Researcher: How does a small helical binder grip a patch that mixes greasy side chains, charges and an exposed loop backbone? The target is an ArpU family phage packaging/lysis transcriptional regulator from Halobacteroidaceae, possibly a single domain of it.

Target sequence: MANTKRKSDWYSKVVNHLLNYQEYKQRIEILKYKLDNKLETSAYSCSPGGSSKTNDIFDSTFEKVIDRLESDEAKEFREKSDIVNMIDIALNGLDSLEEYVIKRKYITGRNISDVEIYSDLDFGYSRQKYYDVKDEAIAKIARILGYV

Starting minibinder, 67 residues: SPEEIFDAALDRFNELYRLFKERTEEDDPEAKAKRKRMKELHQRLLKSVGDPDKVKALLAEFEAVAQ

In silico complex, binder last:
């Protein structure tokens, strides 16, 4: 049954994920770096029977703030990593033309116009074919992700 | 309209170029020269949106090269 899938919440959600994909990958790298450095710092602060233990006991408010910040960053890392991994899986489900269109339109990190893509001689298909392929690719990604 | 004529020509350029690539060898010197000419005509097409007579002339030339 044909419906208004292009104007539904799932269409916008897929497009938003694709547009943010490269930024999420960079954010994941930053978060990994931070989390790895926090683990190394924690290892340096630990010593058997060391004197730093006394100060840790007296500052429970500071420990709560640090624990909350580390939990938030670890949660963000997992959430963004999940989105990127799901998008990678969904992109592998596309045929070659679908993948070309989606990558050119959304993954480059630039807001390239539809006209620039289908006016490129190497695209090799009509304007109507471009829109048909793009809409089907977004619908396929939505199905793979479970949004429809 | 001039936009409709341009859009139709662009669709035809894209189709002809794809079909030409499918039926010719990438390393064939004659085909390689034709692909270069086709790309030159395409660049001129992109600059001709508001000139339907030029668009039609460019399409005819492109069709001749793609033969």
């Amino acid at each position: 049954m044909a419906n208004t899938k292009r104007k539904s919440d799932w269409y916008s959600k897929v497009v938003n994920h694709l547009l943010n994909y490269q930024e999420y990958k960079q954010r994941i790298e930053i978060l990994k770096y931070k989390l790895d450095n926090k683990l190394e710092t924690s290892a340096y602060s630990c010593s058997p029977g060391g004197s730093s233990k006394t100060n840790d006991i007296f500052d429970s408010t500071f420990e709560k703030v640090i624990d909350r910040l580390e939990s938030d960053e670890a949660k963000e890392f997992r959430e963004k990593s999940d989105i990127v991994n799901m998008i990678d899986i969904a992109l592998n489900g596309l045929d070659s033309l679908e993948e070309y269109v989606i990558k050119r339109k959304y993954i480059t990190g630039r807001n390239i116009s539809d006209v620039e893509i289908y006016s490129d001689l190497d695209f090799g298909y009509s304007r109507q074919k471009y829109y048909d392929v793009k809409d089907e690719a977004i619908a396929k990604i939505a199905r793979i992700l479970g949004y429809v | 309209s001039p936009e409709e004529i341009f859009d139709a020509a662009l669709d035809r350029f894209n189709e002809l170029y794809r079909l030409f690539k499918e039926r010719t060898e990438e390393d064939d010197p004659e085909a390689k020269a034709k692909r270069k000419r086709m790309k030159e005509l395409h660049q001129r097409l992109l600059k001709s949106v508001g000139d339907p007579d030029k668009v039609k002339a460019l399409l005819a030339e492109f069709e001749a090269v793609a033969q």

Modeller: It has to cover the nonpolar surfaces while finding partners for the polar groups it takes out of water. The site runs from target Y118 to R127, through both helix and loop. Every structure and outcome here comes from computation, not from an assay.

Researcher: How does the binder mutation L46A affect the bound state?

Modeller: It is predicted to destabilise it greatly. L46, in helix 2, only grazes target S119, yet the mutant has no reliable pose. So slight a contact hardly explains the loss; perhaps the long side chain supports the binder's own packing.

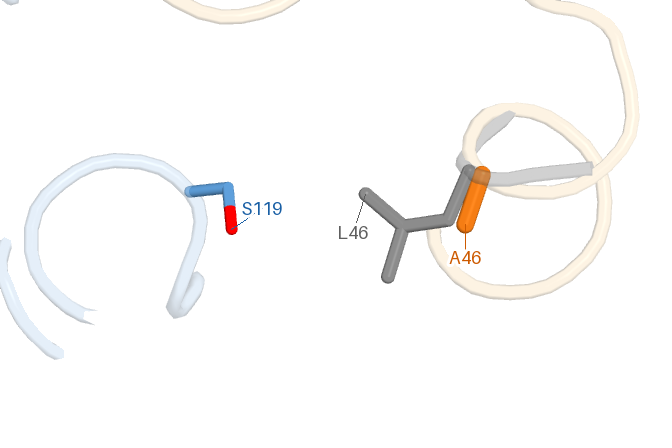
L46A near target S119, overlaid on the parent pose, with the old side chain gray, the new one orange and target residues blue. Dashes in these pictures mark polar contacts in a single prediction; only those that persist from model to model count as bonds in the text.

Researcher: What is the expected effect of F62Q?

Modeller: It is expected to diminish binding sharply. F62, in helix 3, just brushes target L121, and with glutamine the placement becomes uncertain. The ring may matter more for holding the helices together than for that contact.

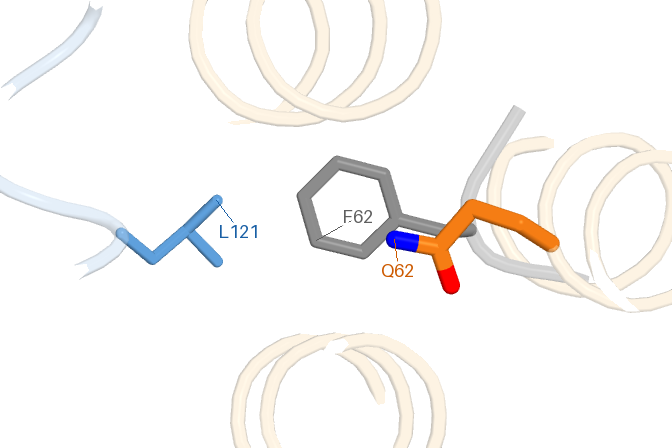
F62Q near target L121.

Researcher: Can N14Q out-bind the parent sequence, meaning the best design so far?

Modeller: No, it is predicted to fall short. N14, in helix 1, hydrogen-bonds to the backbone of target Y118 and Y125 and lies against G124 and Y125. The mutant has no dependable pose. Glutamine keeps the amide, but its extra carbon probably spoils the geometry.

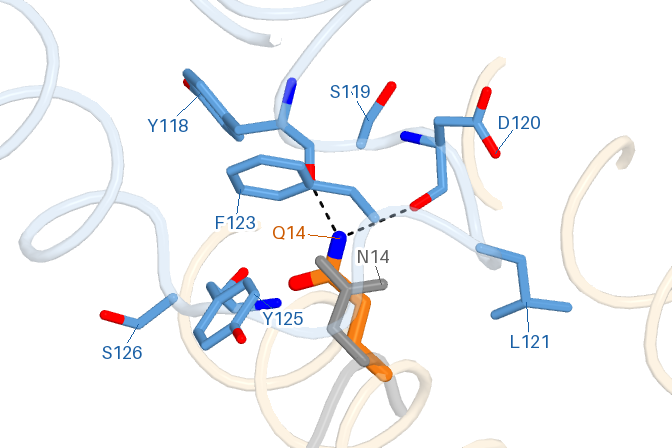
N14Q among target residues including Y118, F123 and Y125.

Researcher: What does D7M do to the bound state?

Modeller: It is predicted to stabilise it greatly. D7, in helix 1, rests against target R127 and forms a salt bridge with it. Methionine keeps the packing without the charge pair. An exposed salt bridge can be worth little, and a longer, flexible side chain may lie better along the arginine. This mutant becomes the parent sequence.

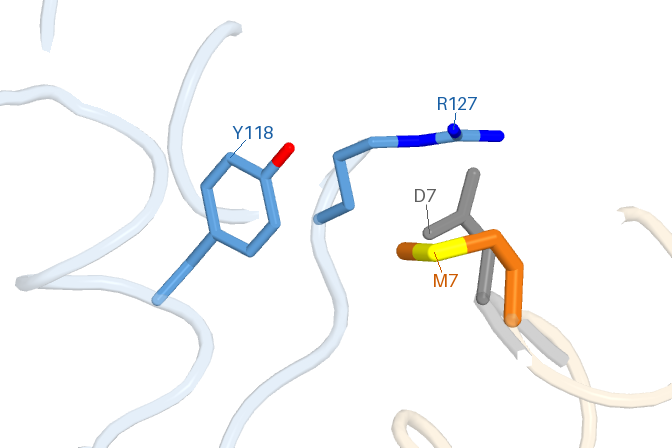
D7M with target Y118 and R127.

Researcher: What should I expect from L10K with H42F?

Modeller: Much weaker predicted binding, with no settled pose. In the parent, L10 in helix 1 sits against target S119, while H42 in helix 2 hydrogen-bonds to the S119 backbone and contacts L121. Lysine brings charge to a packing position, and phenylalanine cannot make that hydrogen bond. Either could be responsible.

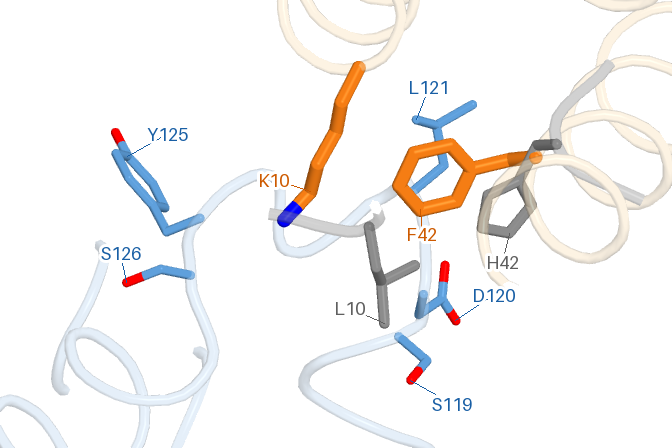
L10K and H42F with target residues including S119, L121 and Y125.

Researcher: Can K32A beat the parent sequence?

Modeller: No, the prediction is roughly a tie. Neither lysine nor alanine at this helix 2 position makes steady contact with the target, which fits the lack of effect. The parent stays as it is.

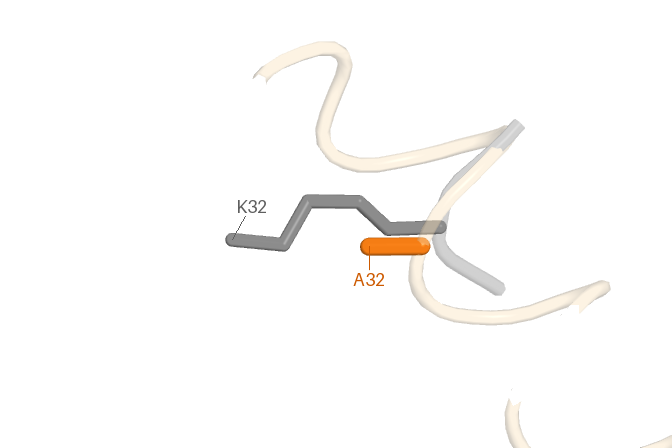
K32A, with no target residue close enough to be drawn.

Researcher: How does the bound state fare with K32A plus H42N?

Modeller: It is strongly destabilised in the prediction, and the pose is unreliable. Since K32A alone changes little, suspicion falls on H42N. Asparagine can hydrogen-bond, but may not reach the target's S119 backbone or cover L121 as histidine does.

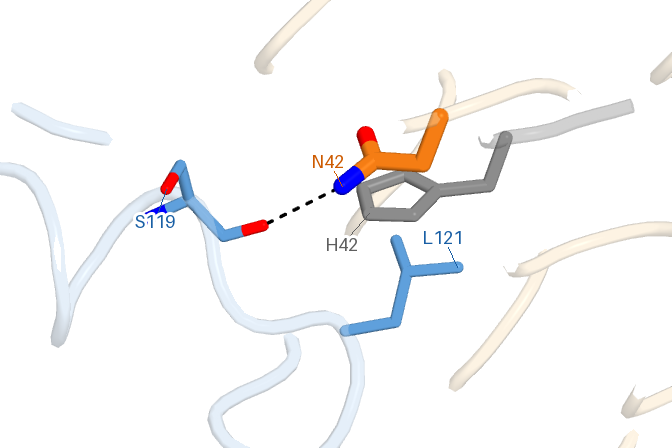
H42N with target S119 and L121.

Researcher: What is the expected effect of M7Q with K32A?

Modeller: They are expected to enhance binding. Binder Q7 lies against target R127, as methionine does, and A32 stays off the interface. K32A is about neutral alone, so M7Q is the likelier cause. The contacts don't show why, though a polar tip may suit the arginine's watery surroundings. Both mutations enter the parent sequence.

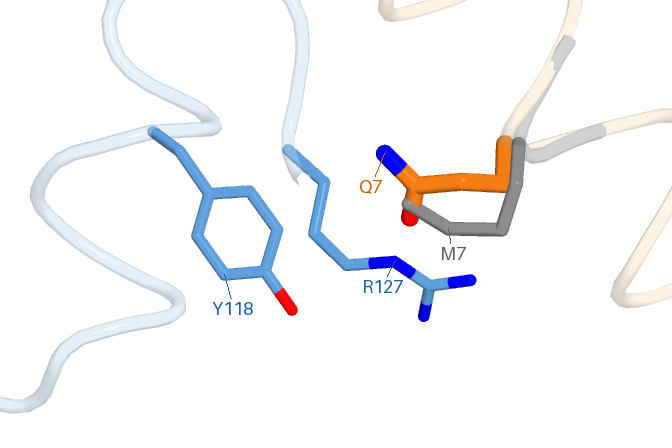
M7Q with target Y118 and R127.

Researcher: Can L10Y out-bind this parent?

Modeller: No, it is predicted to fall far short. Leucine fits against target S119, whereas the tyrosine mutant cannot be placed with confidence. The larger, rigid ring probably crowds the space.

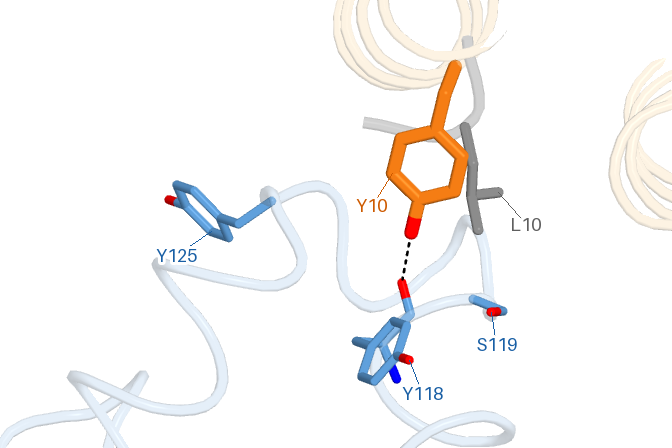
L10Y with target Y118, S119 and Y125.

Researcher: What do Q7L and E15L together do to the bound state?

Modeller: They are predicted to destabilise it severely. Binder L7 still meets target R127, and position 15 in helix 1 skims G124 before and after, so the contacts don't explain the loss. Both mutations put grease where polar groups may be preferred, but their effects can't be separated.

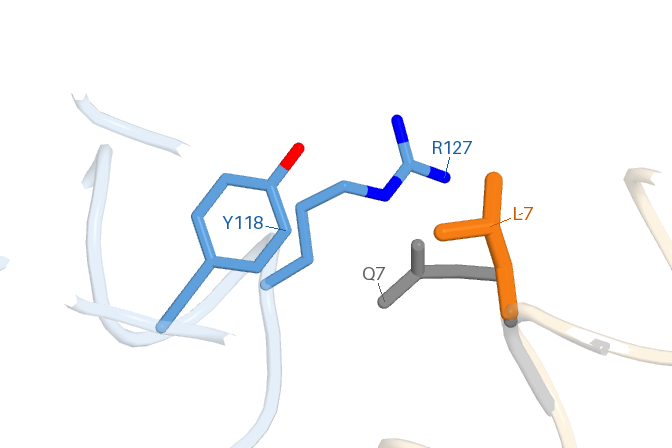
Q7L with target Y118 and R127.

Researcher: What is expected of H42N as the only change?

Modeller: A steep drop in predicted binding. Histidine's hydrogen bond to the target's S119 backbone and its contact with L121 give way to an uncertain pose. This isolates the mutation and suggests that a polar side chain is not enough without the ring's reach and shape.

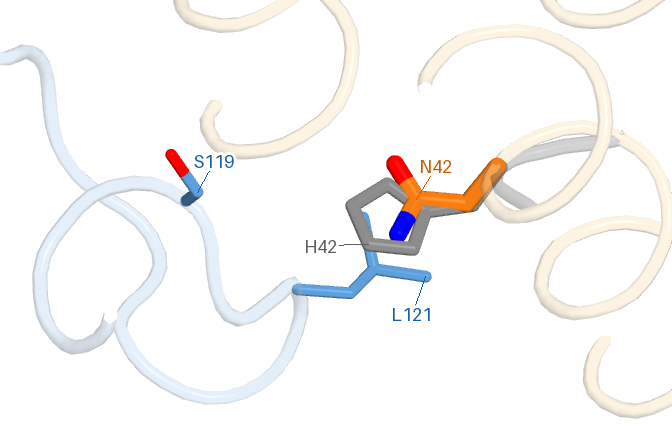
H42N overlaid on the parent pose, with target S119 and L121.

Researcher: Can K39I with H42Y do better than the parent?

Modeller: No, it is predicted to bind far less well, with no trustworthy pose. K39, in helix 2, has only a glancing contact with target L121. Tyrosine at binder position 42 keeps a ring but puts its hydrogen-bonding group farther out, possibly overshooting the target's S119 backbone. K39I may also contribute.

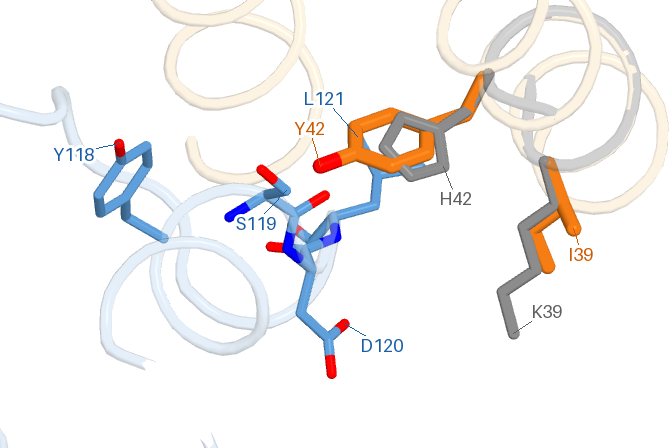
K39I and H42Y overlaid on the parent pose, with target Y118, S119, D120 and L121.

Researcher: How does the bound state respond to F13M with L46K?

Modeller: It is predicted to be essentially unaltered. F13, in helix 1, presses on target L121; methionine only grazes it, while binder F62 now rests against it, perhaps compensating. Binder K46 brushes target S119 as leucine does. Lysine's long carbon chain may supply packing that alanine cannot. Neither mutation is kept.

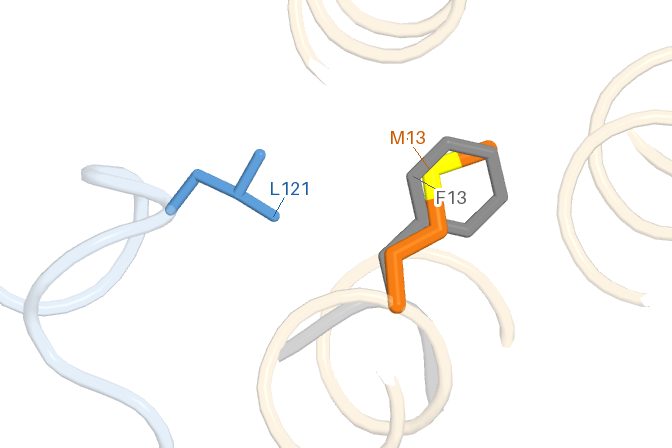
F13M with target L121.

Researcher: What is the expected effect of E15R with R18K?

Modeller: They are expected to diminish binding heavily, and the pose becomes doubtful. R18, in helix 1, hydrogen-bonds to the backbone of target G124 and lies along G124 and Y125, while binder E15 scarcely meets G124. Lysine keeps the charge but lacks arginine's flat hydrogen-bonding group. That could explain it, though the charge reversal at 15 can't be excluded.

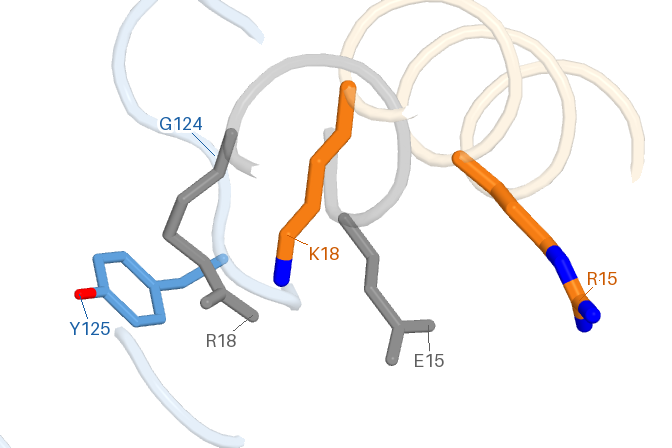
E15R and R18K with target G124 and Y125.

Researcher: Can F13W out-bind the parent?

Modeller: No, it falls far short in the prediction. Phenylalanine sits against target L121, but tryptophan leaves no convincing pose. With methionine tolerated here, at least alongside L46K, excess bulk is the likely trouble.

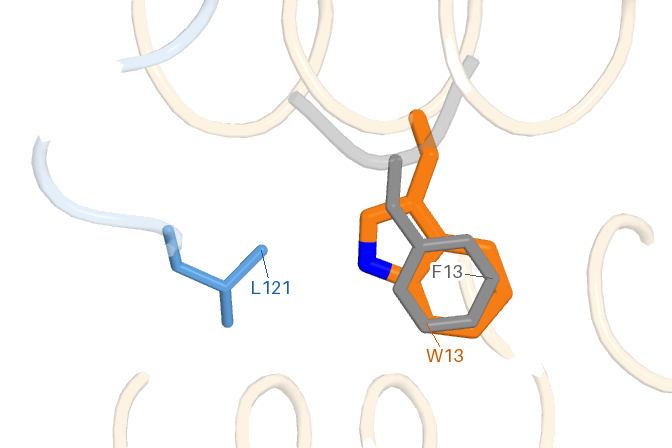
F13W with target L121.

Researcher: What happens to the bound state with D11L and Y17K?

Modeller: It is predicted to be greatly destabilised, with no clear placement. Both sit in helix 1: D11 contacts target S126 and hydrogen-bonds to the R127 backbone, and Y17 covers L121. Leucine cannot make that bond, and lysine puts a charge beside a greasy residue. The pair doesn't reveal which matters more.

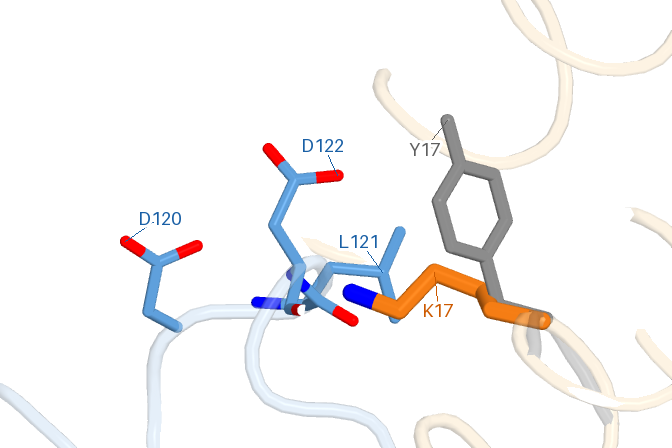
Y17K overlaid on the parent pose, with target D120, L121 and D122.

Researcher: Which design is best overall?

Modeller: The one carrying D7Q and K32A relative to the start. It has a confidently modelled interface and far better predicted binding.

Final sequence: SPEEIFQAALDRFNELYRLFKERTEEDDPEAAAKRKRMKELHQRLLKSVGDPDKVKALLAEFEAVAQ

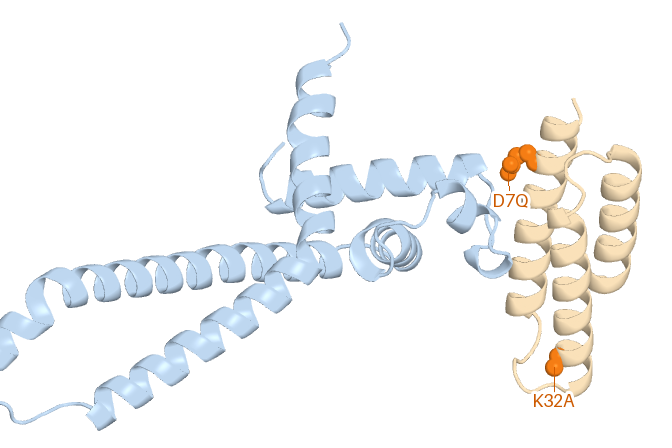
The whole final complex, with the target pale blue, the binder pale orange and side chains that differ from the start as orange spheres.

Researcher: What does this target want from a binder?

Modeller: The predictions favor precisely sized polar groups facing its backbone: binder N14 for target Y118 and Y125, and H42 for S119. Binder D11 and R18 also bond to the backbone, at R127 and G124, though each is changed only in a pair. Binder K21 makes an untested salt bridge with target D122.

Around these, the predictions favor well-fitted packing, with binder L10 against target S119 and binder F13 and Y17 against target L121. Beside target R127, a long, flexible, neutral side chain at binder position 7 does best, especially glutamine. They argue against larger rings at binder 10 and 13, lengthening N14, replacing H42, and the L46A and F62Q mutations, which suggest that even residues with faint target contact can hold the interface in shape.